# Designing a nanobody against a PadR family regulator

The starting design was a 112-residue nanobody set against helices and a neighbouring loop and strand of its target, a PadR family transcriptional regulator from Bacillaceae. All structures and effects on binding described here were predicted by computer, and none was measured experimentally.

Target sequence: MSVKLVILGLLMEGNKHPYEIQQTINERQMKHYIKLASGSLYYAFDTLEKDQLVKVVDVIRETNRPEKTVYSITDAGREEFERLYFEQLLKKEHMHRPVYAALSFTSYVDQEKVASALEKRLRKRQLI

Starting nanobody: EVQLVESGGGLVQAGGSLRLSCVASGINYDFYYAAWYRQPPGNERDWVATIRGDKLEYADSVKGRFTVSRDNAKNTLYLQMNSLEPEDTATYYCWDEDYGIWGQGTLVTVSS

Folding the sequences together gives this model.
């Protein structure tokens, strides 16, 4: 599962600073399911902004601190999120791997049941 | 594990120059979003300069005198400090935002 899908999905919930997204990834233990191509979350945000999938909506400047950027998802970003979401959902072979589509399933399903079902599927796959 | 080690501090006269280095040790380390901070004696740690990708920012007190740069082939962040003033006396720290880590600091003393 790409970091692009995760960033865009979390921004569907509201405008965020990249630090908030990093905290959410850590809290939900999503590092196992996310491929970070550059190793930098901030590089991913700069790439998404260059591609016009996100935009800066606020810049917080304090005298003794670096500026903080708050991002929102764009209309193009929402379209790309939906495309990536259904692409991930419809790949049956990806449902056999420890891949977590956390952003898409969190709102609509019981998290304990999803985790339990995925764990059972992982144990079955280890016998192959 | 990534560690940051600052060097290049020392005693310098007002109007002089110093170049600070911050070397990253670790397996595959790239500076992308990194910063310099300083802590004057008896004071809080203050932001000095930031590099994020190609974007550079400076605190107002150092604009035009200090330059932040990096060389990822050497895993090194630099701070070039020119036209030093006694008010620049501090322990200087390297920070990496992606890894959330500090260096140990290097002392700069500017005498009049």
């Amino acid at each position: 599962m790409s970091v692009k899908l995760v960033i865009l999905g979390l921004l569907m919930e509201g405008n965020k600073h990249p630090y908030e997204i990093q905290q959410t990834i850590n809290e939900r233990q999503m590092k196992h399911y996310i491929k970070l191509a550059s190793g930098s979350l901030y590089y991913a945000f700069d790439t998404l902004e260059k591609d016009q999938l996100v935009k800066v909506v606020d810049v917080i400047r304090e005298t003794n601190r670096p500026e903080k950027t708050v991002y929102s998802i764009t209309d193009a970003g929402r379209e790309e999120f939906e495309r990536l979401y259904f692409e991930q959902l419809l790949k049956k072979e990806h449902m056999h791997r420890p891949v977590y589509a956390a952003l898409s399933f969190t709102s609509y399903v019981d998290q304990e049941k999803v985790a339990s079902a995925l764990e059972k599927r992982l144990r079955k796959r280890q016998l192959i | 594990e990534v560690q940051l080690v600052e060097s290049g501090g020392g005693l310098v006269q007002a109007g002089g120059s110093l170049r600070l280095s911050c070397v990253a040790s670790g397996i595959n380390y790239d500076f992308y979003y990194a910063a310099w901070y300083r802590q004057p004696p008896g004071n809080e740690r203050d932001w000095v300069a930031t590099i994020r990708g190609d974007k550079l920012e400076y605190a107002d007190s150092v604009k035009g005198r200090f330059t932040v740069s990096r060389d990822n082939a050497k895993n090194t962040l630099y701070l070039q400090m020119n036209s030093l003033e006694p008010e620049d006396t501090a322990t200087y720290y390297c920070w990496d935002e992606d890894y959330g880590i500090w260096g140990q600091g290097t002392l700069v003393t500017v005498s009049s």

Residues are numbered sequentially along each chain, without an antibody numbering scheme.

All three binding loops gathered around target Y42, which touched binder Y32 and Y33 from CDR1, R52 from CDR2 and E97 from CDR3. Binder Y32 and R52 also met target D46, while binder D98 lay against target S40. Alongside, the binder's framework residue W47 rested on target N64, R65 and P66, and binder E57 sat beside target E67.

Each design below was made from, and compared with, the best one so far, called the reference. All substitutions were in the binder.

## 1. Position 98

Changing D to M at position 98 was expected to hurt binding. The CDR3 aspartate had hydrogen-bonded to target S40 and the backbone of target L41, and its own backbone had bonded to target Q22. The methionine design could not be placed reliably, but a nonpolar side chain would be a poor replacement for those side-chain bonds.

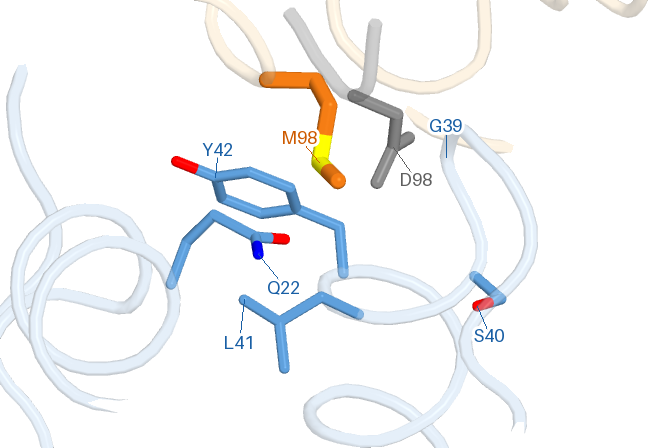
D to M at position 98, with the old side chain in gray, the new one in orange, and target residues including Q22, S40 and L41 in blue. Here and below, any dashes link polar atoms that lie close in one sampled model; the description keeps to bonds found in a majority of the models.

## 2. Position 52

With R to Y at position 52, the substitution was expected to hurt greatly. This CDR2 arginine had lain against target Y42, formed a salt bridge with target D46 and hydrogen-bonded to target Y71. Tyrosine's placement was uncertain, and its lack of a positive charge to pair with D46 offered a likely explanation.

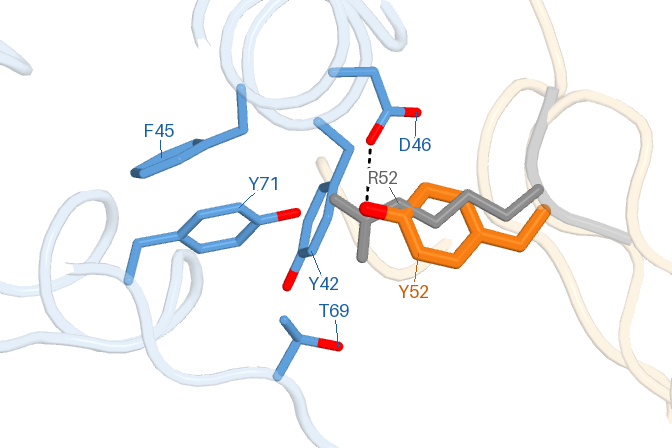
R to Y at position 52, with target Y42, D46 and Y71.

## 3. Position 57

E to Q at position 57 was expected to help. In CDR2, the glutamate had pressed against target E67, bringing like charges together. Glutamine, similar in shape but neutral, kept the packing and hydrogen-bonded to E67, apparently turning a repulsion into an attraction. This design became the reference.

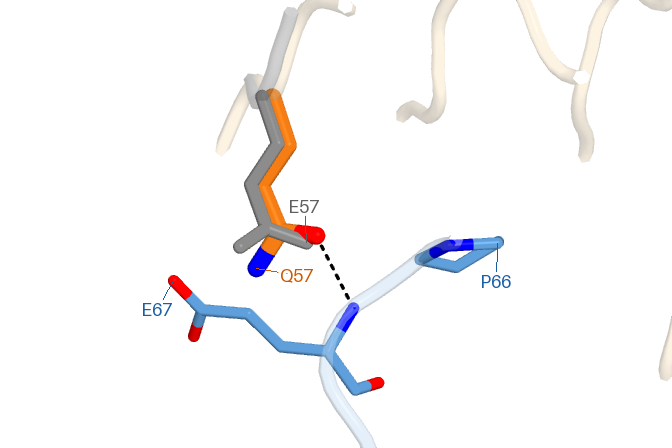
E to Q at position 57, beside target P66 and E67.

## 4. Positions 32 and 52

Together, Y to F at position 32 and R to F at position 52 were expected to hurt severely. Both original residues had engaged target D46, the tyrosine by a hydrogen bond and the arginine by a salt bridge. Phenylalanine can provide neither. No dependable arrangement emerged, and this pair alone could not show how much each substitution cost.

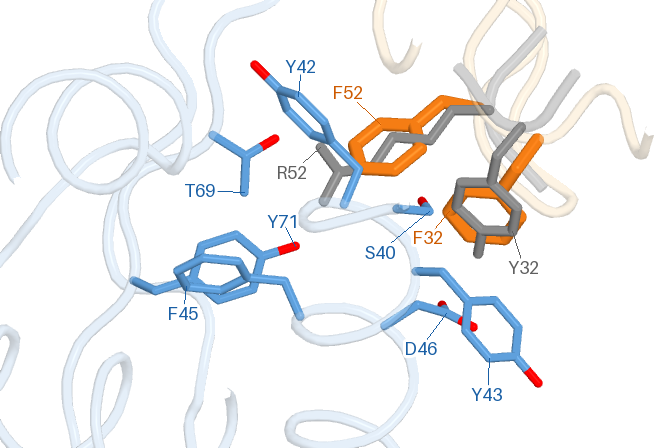
Y to F at position 32 and R to F at position 52, with target Y42, Y43, D46 and Y71.

## 5. Positions 32 and 97

This design combined Y to R at position 32 with E to D at position 97, which was expected to hurt badly. Binder Y32 had nestled among target S40, Y42, Y43 and D46, while binder E97 had touched and hydrogen-bonded to target Y42. The new contacts were unresolved. Arginine may have fitted the ring's space poorly, or the shorter aspartate may have fallen short of Y42.

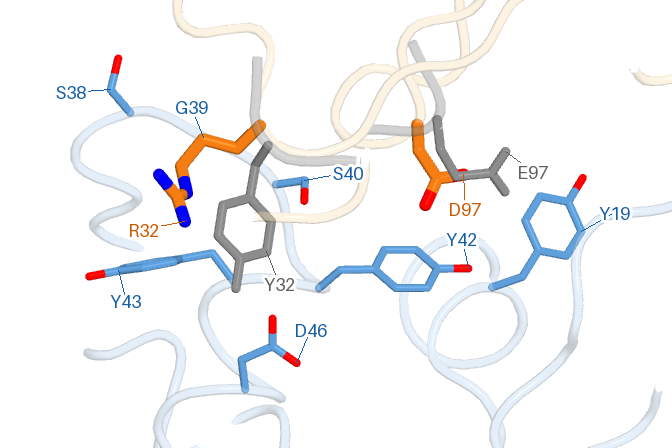
Y to R at position 32 and E to D at position 97, near target S40, Y42, Y43 and D46.

## 6. Position 32

On its own, Y to F at position 32 was expected to hurt greatly. Phenylalanine kept the ring and removed only the hydroxyl, yet the complex could no longer be modelled with confidence. This suggested that the tyrosine's hydrogen bond to target D46 mattered, and that a ring alone was insufficient.

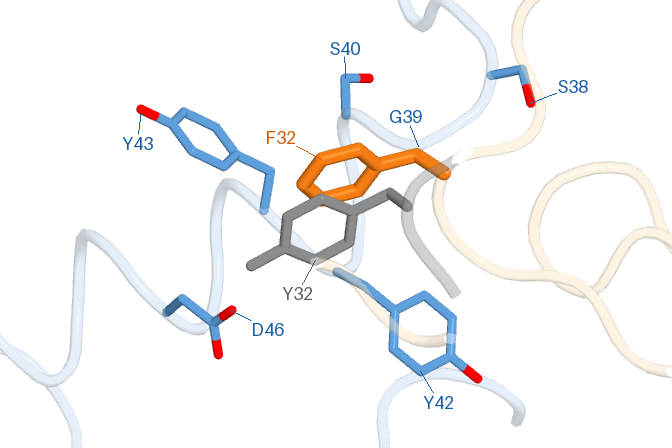
Y to F at position 32, among target S40, Y42, Y43 and D46.

## 7. Position 52

The substitution R to G at position 52 was expected to hurt severely. Glycine left no side chain to reach target Y42, D46 or Y71, and the nanobody had no well-defined position. Since both a bulky tyrosine and a tiny glycine had fared poorly here, losing arginine's interactions seemed a better explanation than crowding.

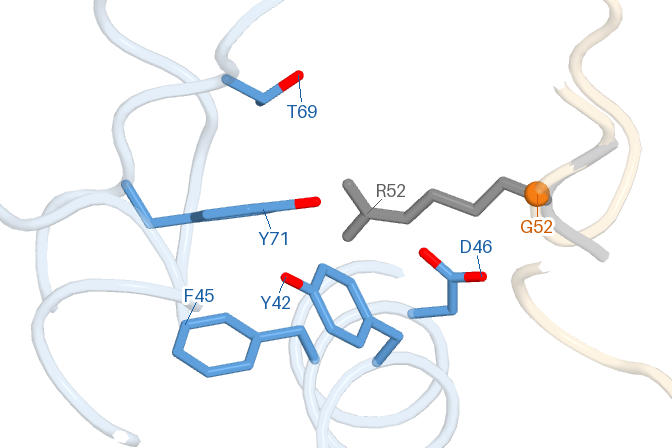
R to G at position 52, with target Y42, D46 and Y71.

## 8. Position 32

Going from Y to V at position 32 was expected to hurt a great deal. Short, branched valine had neither a broad face for target Y42 and Y43 nor a hydroxyl for target D46. Both losses may have contributed, although its actual contacts could not be established.

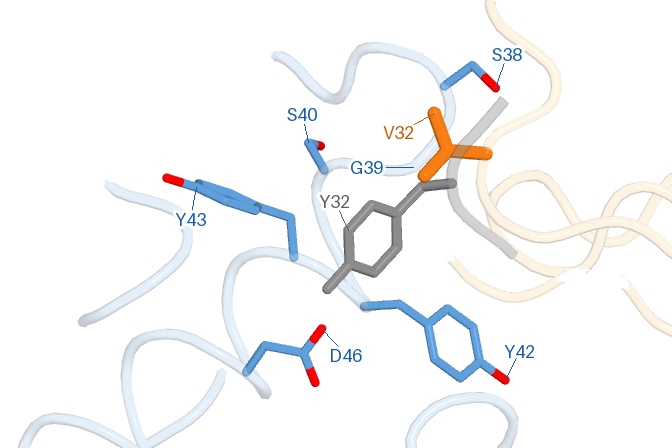
Y to V at position 32, near target Y42, Y43 and D46.

## 9. Positions 52 and 59

Pairing R to M at position 52 with A to G at position 59 was expected to hurt badly. Methionine retained much of arginine's length, but not the charge that suited target D46. Binder A59, also in CDR2, had only grazed target N64. The resulting structure was uncertain. Earlier designs pointed to the loss of R52, though a contribution from glycine could not be excluded.

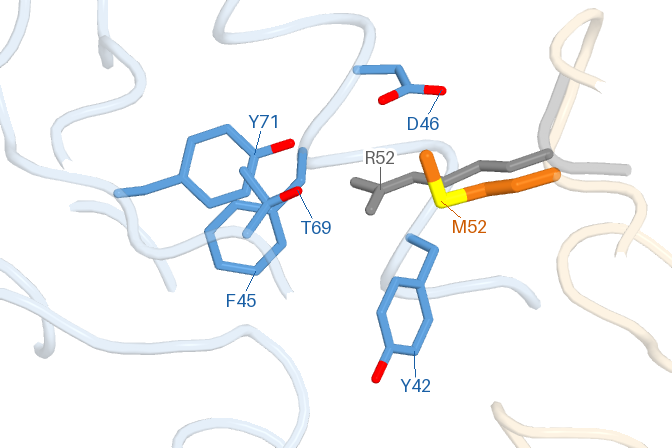
R to M at position 52, with target Y42, D46 and Y71.

## 10. Positions 32 and 98

Y to N at position 32 and D to N at position 98 were jointly expected to hurt greatly. In the reference, binder Y32 bonded to target D46, and binder D98 to target S40 and the backbones of target L41 and Y42. Neither asparagine could be located reliably. The first probably lacked tyrosine's reach, while the second gave up a negative charge well suited to backbone NH groups.

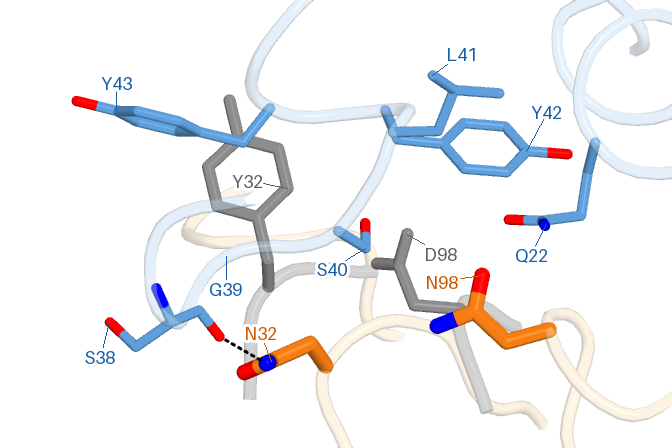
Y to N at position 32 and D to N at position 98, near target S40, L41, Y42 and Y43.

## 11. Positions 33 and 98

The combination of Y to V at position 33 and D to L at position 98 was expected to hurt severely. It removed a CDR1 ring that had leaned on target Y42, along with the carboxylate that had bonded around target S40. Leucine resembles aspartate in outline, but its side chain cannot accept hydrogen bonds. The modelled complex was unreliable, and the two effects could not be separated.

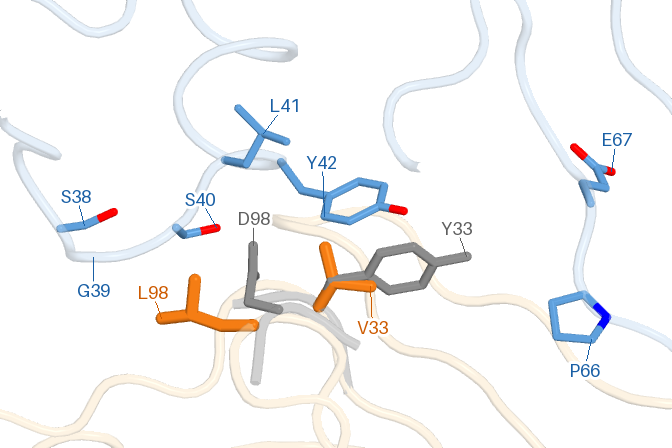
Y to V at position 33 and D to L at position 98, laid onto the earlier design's pose, with target S40, L41 and Y42.

## 12. Position 57

Changing Q to H at position 57 was expected to hurt. Glutamine had touched and hydrogen-bonded to target E67, whereas histidine made no lasting contact with the target. Avoiding a negative charge thus seemed only part of glutamine's value, and its flexible reach probably counted too.

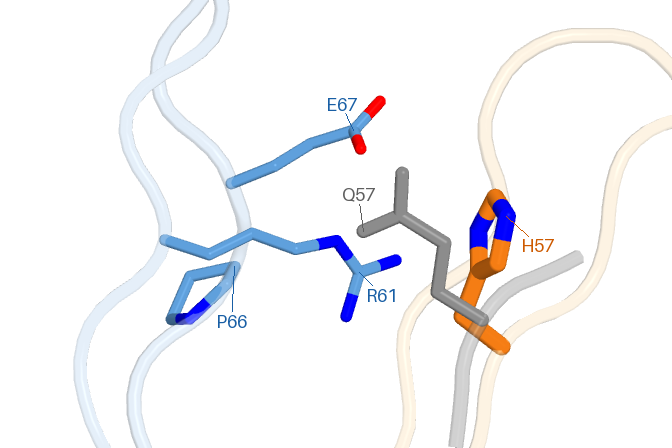
Q to H at position 57, with target R61, P66 and E67.

## 13. Positions 52 and 98

Made together, R to S at position 52 and D to L at position 98 were expected to hurt a great deal. Serine could not reproduce the salt bridge to target D46, nor leucine the side-chain bonds around target S40. No trustworthy placement was found, consistent with the weakening of two polar anchors.

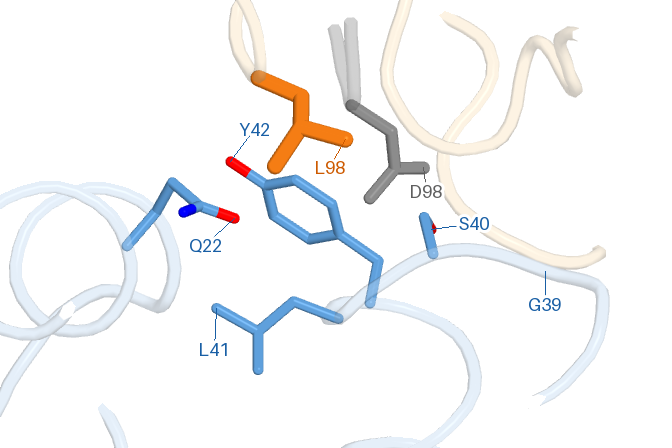
D to L at position 98, near target Q22, S40, L41 and Y42.

## 14. Position 97

The substitution E to F at position 97 was expected to help. Glutamate had packed against target Y42 and hydrogen-bonded to it. Phenylalanine gave up that bond but touched both Y42 and target P66, whose rings are good partners for an aromatic side chain. Binder D98 also lost its bond to the backbone of target Y42, so the broader nonpolar contact apparently outweighed both losses. The reference now carried Q57 and F97.

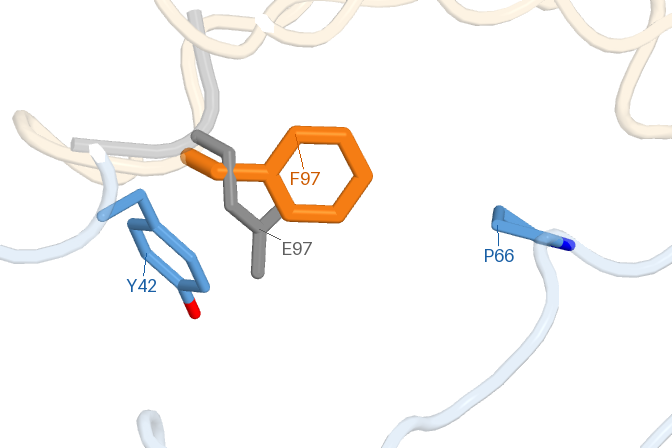
E to F at position 97, beside target Y42 and P66.

## 15. Positions 32 and 98

Y to G at position 32, along with D to I at position 98, was expected to hurt badly. Glycine removed the side chain that had bonded to target D46, and isoleucine put hydrocarbon where aspartate had bonded to target S40 and L41. Either could have contributed, and how this nanobody sat remained unclear.

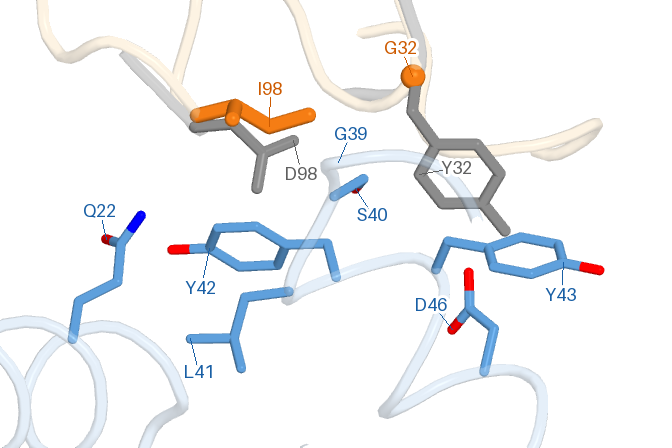
Y to G at position 32 and D to I at position 98, laid onto the earlier design's pose, with target S40, L41, Y42 and D46.

## 16. Positions 30 and 100

Together, D to N at position 30 and G to L at position 100 were expected to help. Neither original residue had touched the target consistently. In CDR1, N30 now brushed target S38, while in CDR3, L100 settled against target Y19. Leucine on an aromatic ring was a plausible source of the gain, but neither substitution was tested alone. Both joined Q57 and F97 in the reference.

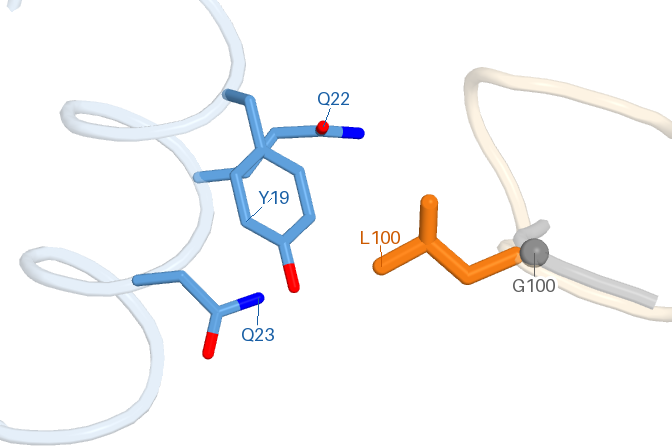
G to L at position 100, with target Y19, Q22 and Q23.

## 17. Positions 32 and 97

This design joined Y to H at position 32 with F to Y at position 97, a pairing expected to hurt greatly. Histidine kept the hydrogen bond to target D46 and still lay against target Y42 and Y43, but no longer packed against target S40 or D46. Binder F97 had rested on target Y42 and P66 and, in this reference, bonded through its backbone to target Q22. Y97 only skimmed these residues. Looser packing at either position could have explained the result.

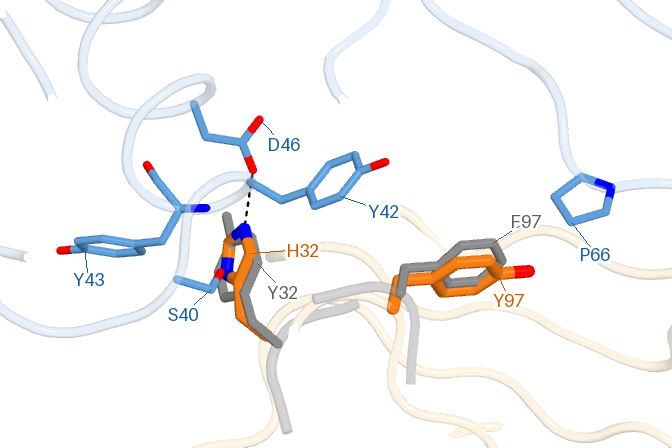
Y to H at position 32 and F to Y at position 97, with target S40, Y42, Y43, D46 and P66.

## 18. Positions 33 and 97

Combining Y to F at position 33 with F to L at position 97 was expected to hurt. Binder F33 touched target Y42 as the tyrosine had. Binder L97 retained the backbone bond to target Q22 but lost the packing against target Y42 and P66. That loss was a likely cause, although the missing hydroxyl at position 33 may also have mattered.

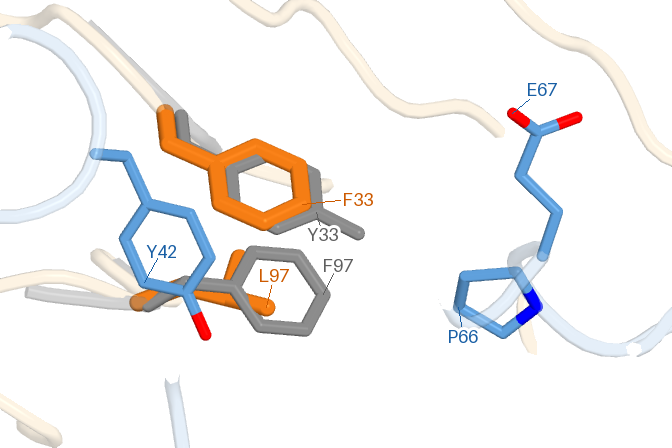
Y to F at position 33 and F to L at position 97, near target Y42, P66 and E67.

## The final design and what the target wants

Design 16 was the best overall. It carried D to N at position 30, E to Q at position 57, E to F at position 97 and G to L at position 100. Together these were expected to help greatly relative to the start, although the predicted interface was only moderately certain.

Final nanobody: EVQLVESGGGLVQAGGSLRLSCVASGINYNFYYAAWYRQPPGNERDWVATIRGDKLQYADSVKGRFTVSRDNAKNTLYLQMNSLEPEDTATYYCWDFDYLIWGQGTLVTVSS

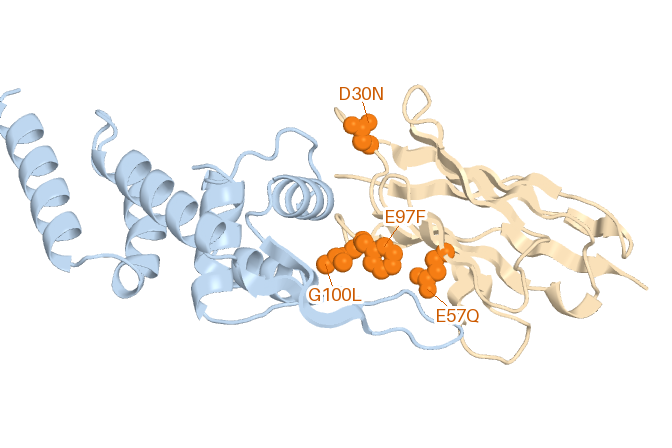
The whole final complex, with the target in pale blue, the binder in pale orange and the side chains that differ from the start as orange spheres.

The predictions favored a binder that surrounded target Y42 and satisfied the polar groups nearby. That meant tyrosine at position 32 for packing and a hydrogen bond to target D46, arginine at 52 for target D46 and Y71, and aspartate at 98 for target S40 and the adjoining backbone. Binder Y33 and W47 supplied further aromatic packing, though Y33 was never changed alone and W47 was never changed at all.

Around this core, the predictions favored neutral glutamine at position 57 beside target E67 and phenylalanine at 97 against target Y42 and P66. They also favored leucine at 100, against target Y19, in company with asparagine at 30.

They disfavored every design that replaced binder Y32, R52 or D98, even one that removed only the hydroxyl of Y32. They also argued against glutamate or histidine at position 57 and, on the weaker evidence of paired substitutions, against tyrosine or leucine at 97.